# Designing a minibinder against a Janthinobacterium DUF4398 protein

The target was a DUF4398 domain-containing protein from an unclassified Janthinobacterium.

Target sequence: MEKPAPVAEKPAKPVKVIPPPAPVKQTSGLESVITDSLSEASHCMSQRKYDCAIANANAVLRMDTGNRHALDIKRKAKEAQDKALSQIQIE

Starting binder, 91 residues: SRRKRQIRQLIELFQNVVNADEDVPARFRRRIRRLLREADAVPDDDVRADIRTLREMIRIIREVEPQLDPDSRRLVRRLIRLIRRLIRLLQ

In silico complex, binder last:
């Protein structure tokens, strides 16, 4: 039974500022990537860049197949693409 | 000119659909970028070159269509109808 230097588990350095609190456990690099991708998809939507919105939503769906936010972003982006097509007038 | 604006709008919408689909081979993105550059370079008085651009766009759409998801396939079929209408008006 060695106690493998347990240790240096870097004692919590409190610090800086203050804590916040809920220290986010890094159990999920995947959750962080999902959150970042949803934020990027939403940003693309606000810029009316529907291709990047869909690409980022698809990335989320590969990691979390039923993600409702990603599905909603995809649907809205496709509706916006359809609307853009309908607004092209060929006369 | 209105014609040049419409051709650019059609190509950009096609580009957005293809760029959003992760399963489409990269060569199609390159062909569409080249098509857009070539369309922008066509002089305003060269209607025949504009028709060639529109026909090439249809050819690319037909080649990529089997690889698109169902919603994107429906959209590009509508796009083909608009492209054909514009070709008819230019002839």

The target's site comprised a helical patch from Asp51 to Asn58, a helical stretch from Lys74 to Ser86, and a tail from Ile88 to Glu91. The binder met it mainly with helices 1 and 4. Nothing was measured: all structures and outcomes here were computed predictions. Each design made substitutions in the template, the best binder so far, and was compared with it.

## The two binding helices

The first design combined Q6L and A20L on helix 1. Gln6 had touched target Ile90 and hydrogen-bonded to the Gln89 backbone, while Ala20 lay against target Ile54. When both leucines were introduced, predicted binding declined. No reliable complex emerged, so the missing hydrogen bond and the added bulk both remained suspects.

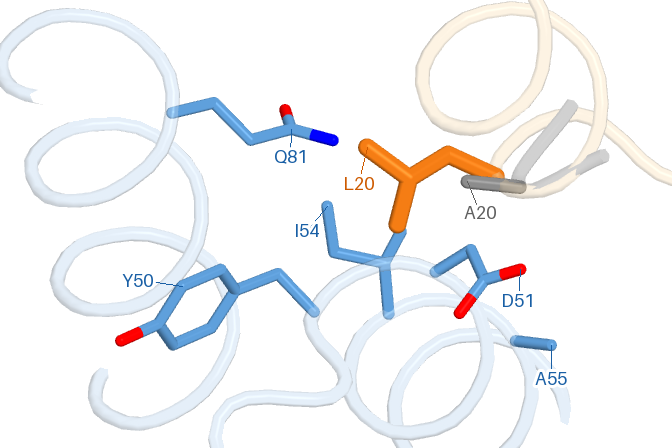
A20L overlaid on the earlier pose near target Asp51, Ile54 and Ala55, with the old side chain gray, the new one orange and target residues blue. The close-ups each come from a single predicted structure, whose polar contacts are dashed; only those that persist from model to model count as bonds in the text.

L13A and L82V shortened two leucines that both touched target Leu85, with Leu82 also reaching Ile90. The bottom line was poorer predicted binding. The binder could not be placed with confidence, perhaps because smaller side chains left this hydrophobic surface poorly covered.

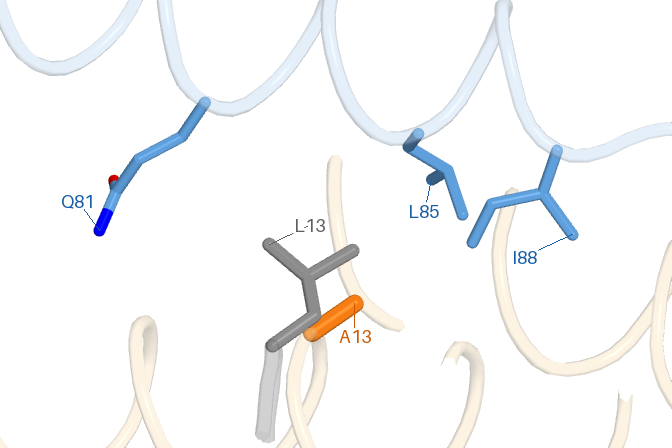
L13A beside target Gln81, Leu85 and Ile88.

Next came R2I, A20V and R85E. Arg2 had grazed target Glu91, Ala20 had contacted Ile54, and Arg85 had lain along Ile90, hydrogen-bonding to its backbone. Predicted affinity turned out far lower, with no trustworthy pose. Removing two positive charges and adding a negative one near the acidic tail end may have contributed.

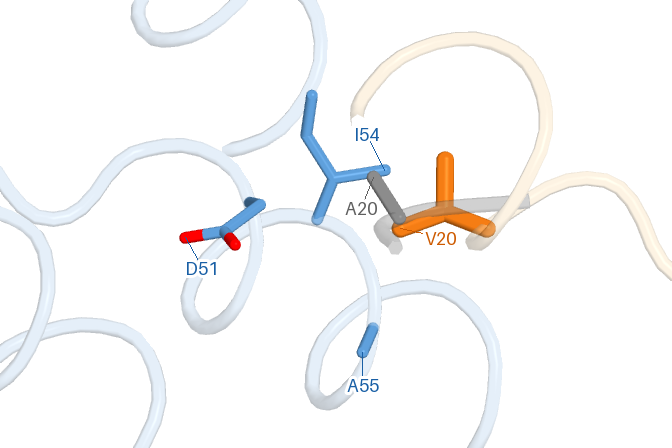
A20V near target Asp51, Ile54 and Ala55.

L89R replaced a helix 4 leucine resting on target Ile90 and Glu91. The model's guess was that binding stayed about the same. Arg89 touched only Glu91, and binder Arg85 lost its backbone hydrogen bond. This peripheral position seemed not to require a hydrophobic residue.

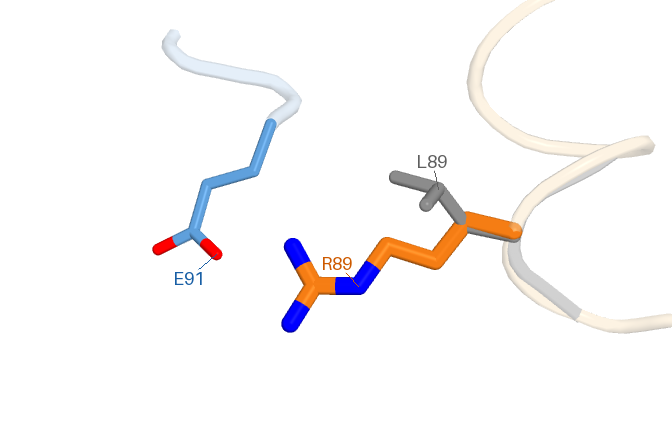
L89R beside target Glu91, with the old binder overlaid on the new pose.

## Around the target's helices

D21Q and R74E changed a loop residue and a helix 4 residue, neither in steady contact with the target. The design registered as likely to bind far more tightly, and it became the template. Gln21 remained unengaged, but Glu74 formed a salt bridge with target Lys78, and binder Asp71 gained contacts with Ile54 and Asn58. Binder Ala20 moved from Ile54 to Cys52, while Leu13 loosened from Leu85 and Glu22 lost its bridge to Arg62. Replacing repulsion with attraction near Lys78 was a plausible explanation, although neither substitution was tried alone.

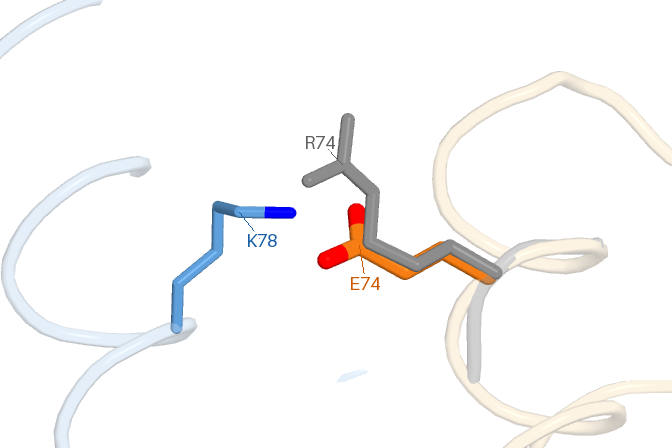
R74E beside target Lys78, with the old binder overlaid on the new pose.

V17A trimmed a helix 1 valine that only brushed target Asp51. The modeled complex suggested tighter binding, so this substitution was also carried forward. Ala17 hardly reached Asp51 either. Elsewhere, binder Arg2 gained a hydrogen bond to the Gln89 backbone, while Leu75 and Leu79 lost contacts with Gln81 and Leu85, respectively. Local contacts did not explain the gain.

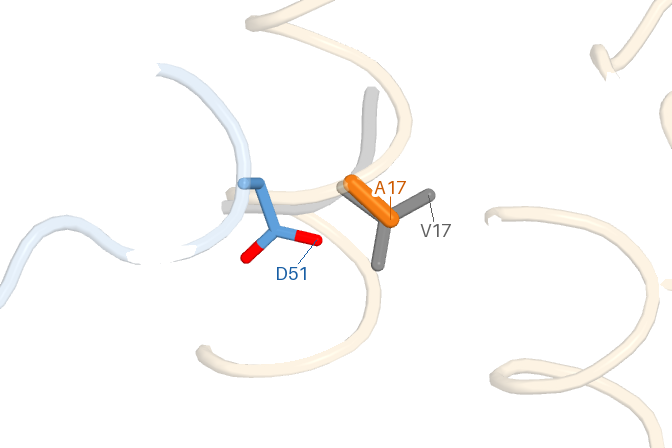
V17A near target Asp51.

L75Y and R85Q altered helix 4 residues lying against target Leu85 and Ile90, respectively. When they entered the template, predicted binding held steady, and they were not kept. Tyr75 reached Gln81 as well as Leu85, and Gln85 still met Ile90, suggesting that position 85 could do without a positive charge.

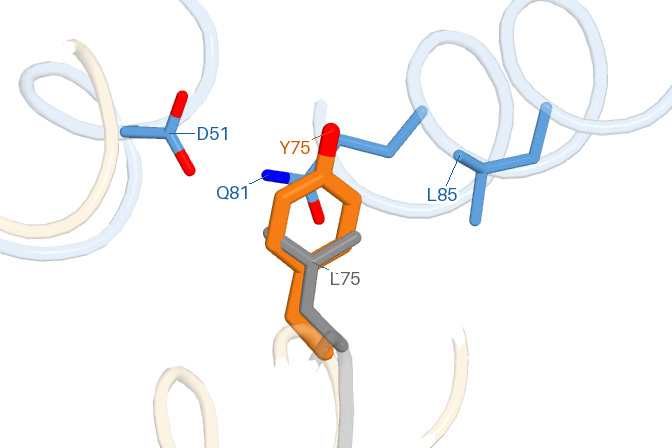
L75Y among target Asp51, Gln81 and Leu85.

## Along the target's tail

L10Y, R85Y and L89H put rings where Leu10 had touched target Ile88, Arg85 had touched Ile90, and Leu89 had touched Ile90 and Glu91. The upshot was much poorer predicted binding, without a credible pose. Crowding around the tail was possible, but no single substitution could be blamed.

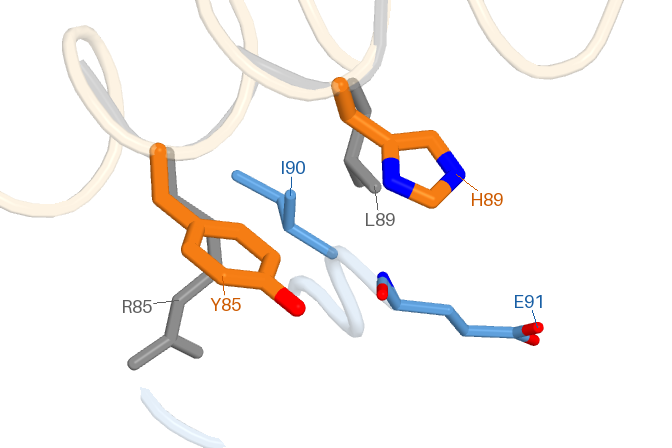
L89H and R85Y overlaid on the earlier pose beside target Ile90 and Glu91.

L10W alone then enlarged the leucine next to target Ile88. Computed affinity came out far lower, and no dependable complex was found. This isolated position 10, which apparently lacked room for so large a ring.

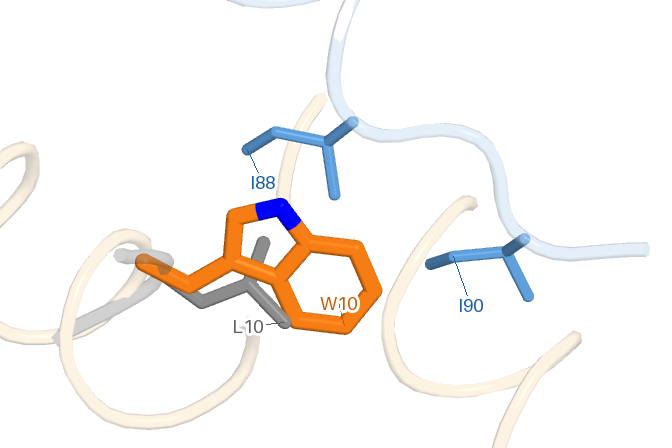
L10W overlaid on the earlier pose near target Ile88 and Ile90.

L82M and L89F changed two leucines on target Ile90, the latter also touching Glu91. The best estimate was that binding was unchanged, and the template stood. Flexible Met82 spanned Leu85, Ile88 and Ile90, but Phe89 held only Glu91 and binder Leu10 left Ile88. The gains and losses may have canceled.

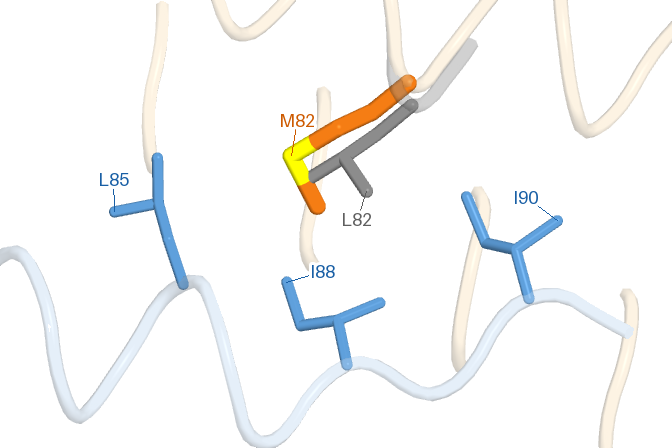
L82M among target Leu85, Ile88 and Ile90.

Q6W replaced a glutamine that touched target Ile88 and hydrogen-bonded to the Gln89 backbone. This design was rated as likely on par with the template. Trp6 covered Ile88, Gln89 and Ile90, but the bonds from binder positions 2 and 6 to the Gln89 backbone disappeared, as did Leu10's contact. Broader packing seemed merely to offset those losses.

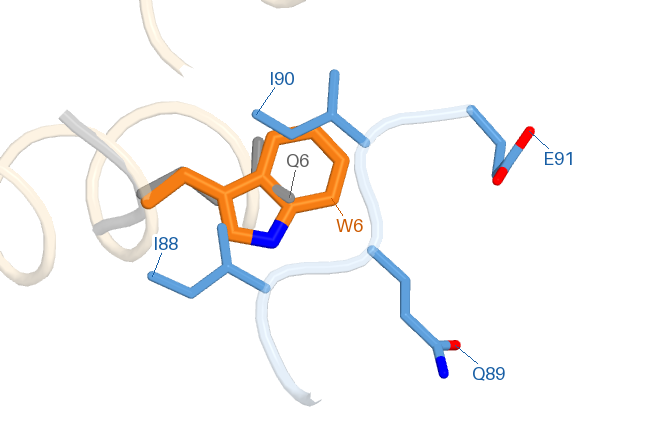
Q6W along target Ile88, Gln89, Ile90 and Glu91.

## The Asp51 patch and the charged pairs

A20L was next paired with D71Q. Ala20 had sat against target Asp51 and Cys52, while Asp71 had touched Ile54, hydrogen-bonded to Asn58 and formed salt bridges with Lys74 and Lys78. The model suggested looser binding. The pose shifted, taking Leu20 to Ile54 and both lysines. Gln71 merely touched Lys78, and binder Glu74 lost its salt bridge. Dismantling this charge network probably hurt, though the larger leucine could have driven the shift.

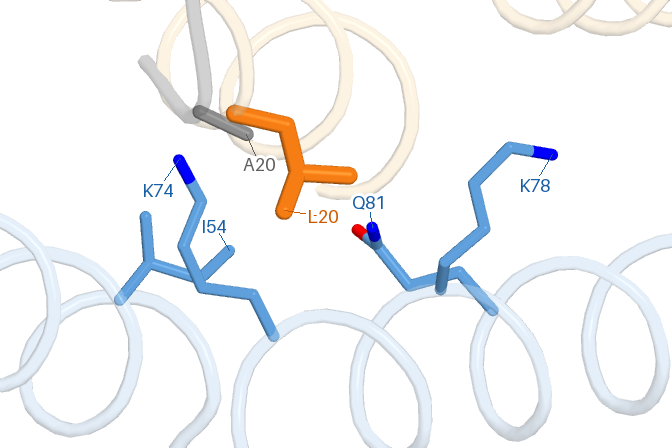
A20L near target Ile54, Lys74 and Lys78, with the old binder overlaid on the new pose.

N16Y, A17Y and A20H enlarged three helix 1 residues. Asn16 and Ala17 had skimmed target Asp51, and Ala20 had contacted Asp51 and Cys52. With these introduced, predicted binding fell sharply and the pose became uncertain. Three rings were probably more than this patch could accommodate.

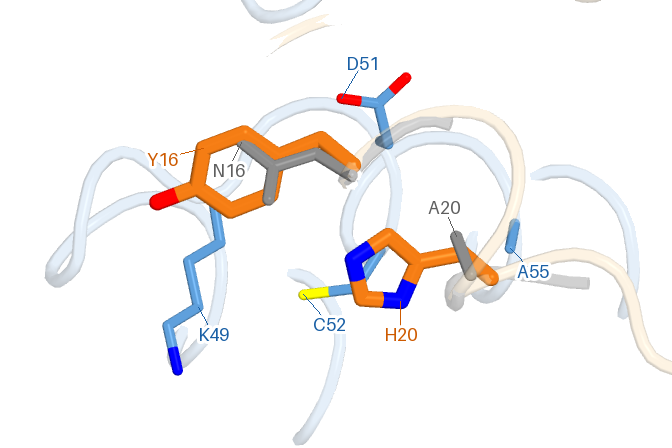
A20H and N16Y overlaid on the earlier pose near target Lys49, Asp51, Cys52 and Ala55.

R78M and L89M followed on helix 4. Arg78 had formed a salt bridge with target Asp82 and leaned on Leu85, while Leu89 had met Ile90 and Glu91. The net result was poorer predicted binding. Both methionines preserved the packing, leaving the lost salt bridge as the likelier cause.

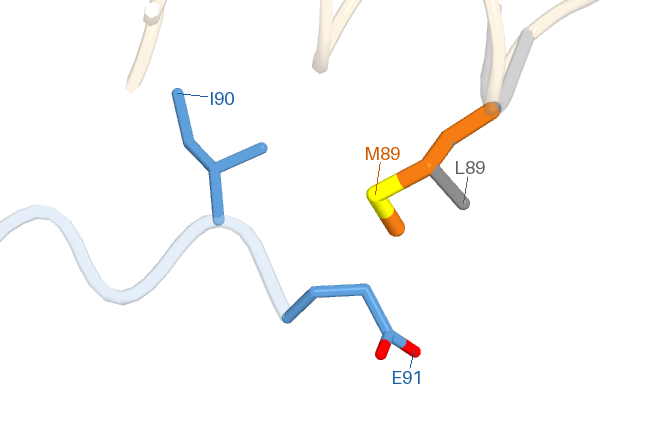
L89M beside target Ile90 and Glu91, with the old binder overlaid on the new pose.

## The face of helix 1

L13F, F14L and A20V came together. Leu13 had only slight contact with target Leu85 and Ile88, Phe14 had no stable partner, and Ala20 touched Asp51 and Cys52. Predicted affinity turned out higher, making this the new template. Phe13 settled against Ala84, Leu85 and Ile88, Val20 added Ala55, and Leu14 stayed unengaged. Fuller packing probably helped, though credit could not be divided. Valine had also featured in an unfavorable design, so its effect may have depended on the accompanying changes.

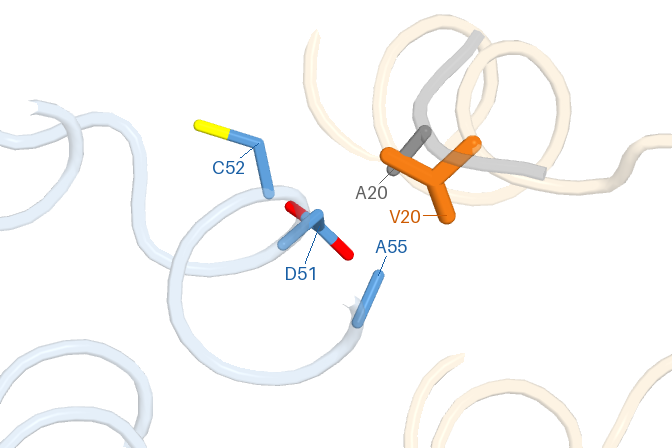
A20V against target Asp51, Cys52 and Ala55.

L10Y and F13T changed Leu10, now just brushing target Ile88, and Phe13, which covered Ala84, Leu85 and Ile88. The model's verdict was much weaker binding, with no convincing pose. Threonine presumably uncovered the hydrophobic surface, while tyrosine may have crowded position 10, as tryptophan seemed to.

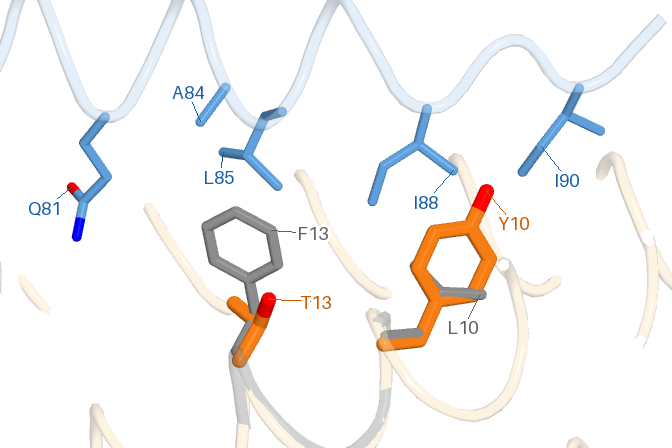
F13T and L10Y overlaid on the earlier pose near target Ala84, Leu85, Ile88 and Ile90.

## What the target wants from a binder

The best design carried L13F, F14L, V17A, A20V, D21Q and R74E. It had a confidently modeled interface and was predicted to bind far better than the starting binder.

Final sequence: SRRKRQIRQLIEFLQNAVNVQEDVPARFRRRIRRLLREADAVPDDDVRADIRTLREMIRIIREVEPQLDPDSRELVRRLIRLIRRLIRLLQ

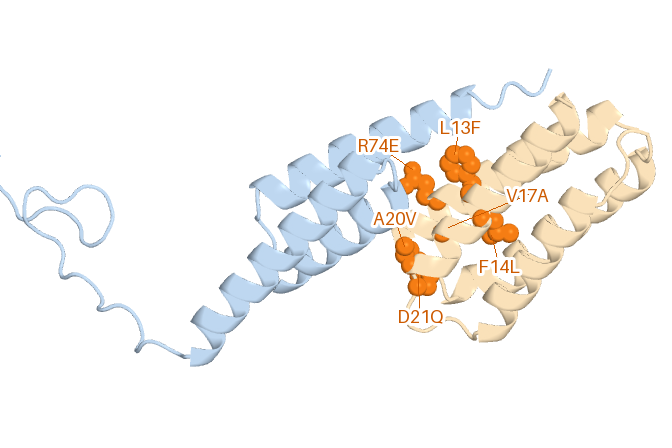
The final complex, with the target pale blue, the binder pale orange and side chains that differ from the start as orange spheres.

The predictions favored complementary charges on helix 4: acidic Asp71 and Glu74 facing the target's lysines, and Arg78 facing target Asp82. They also favored hydrophobic cover for target Ala84, Leu85, Ile88 and Ile90, supplied by binder Phe13, Leu82 and Leu86. Binder Arg2, Gln6 and Arg85 held the tail's backbone through hydrogen bonds, although positions 6, 85 and 89 tolerated some alternatives. Near target Asp51, compact side chains such as Ala17 and Val20 suited the model.

The predictions argued against large aromatics at binder position 10. Less certainly, because these changes came in combinations, they disfavored small residues at 13, anything bulkier than valine at 20, and removing the charge at 71 or 78.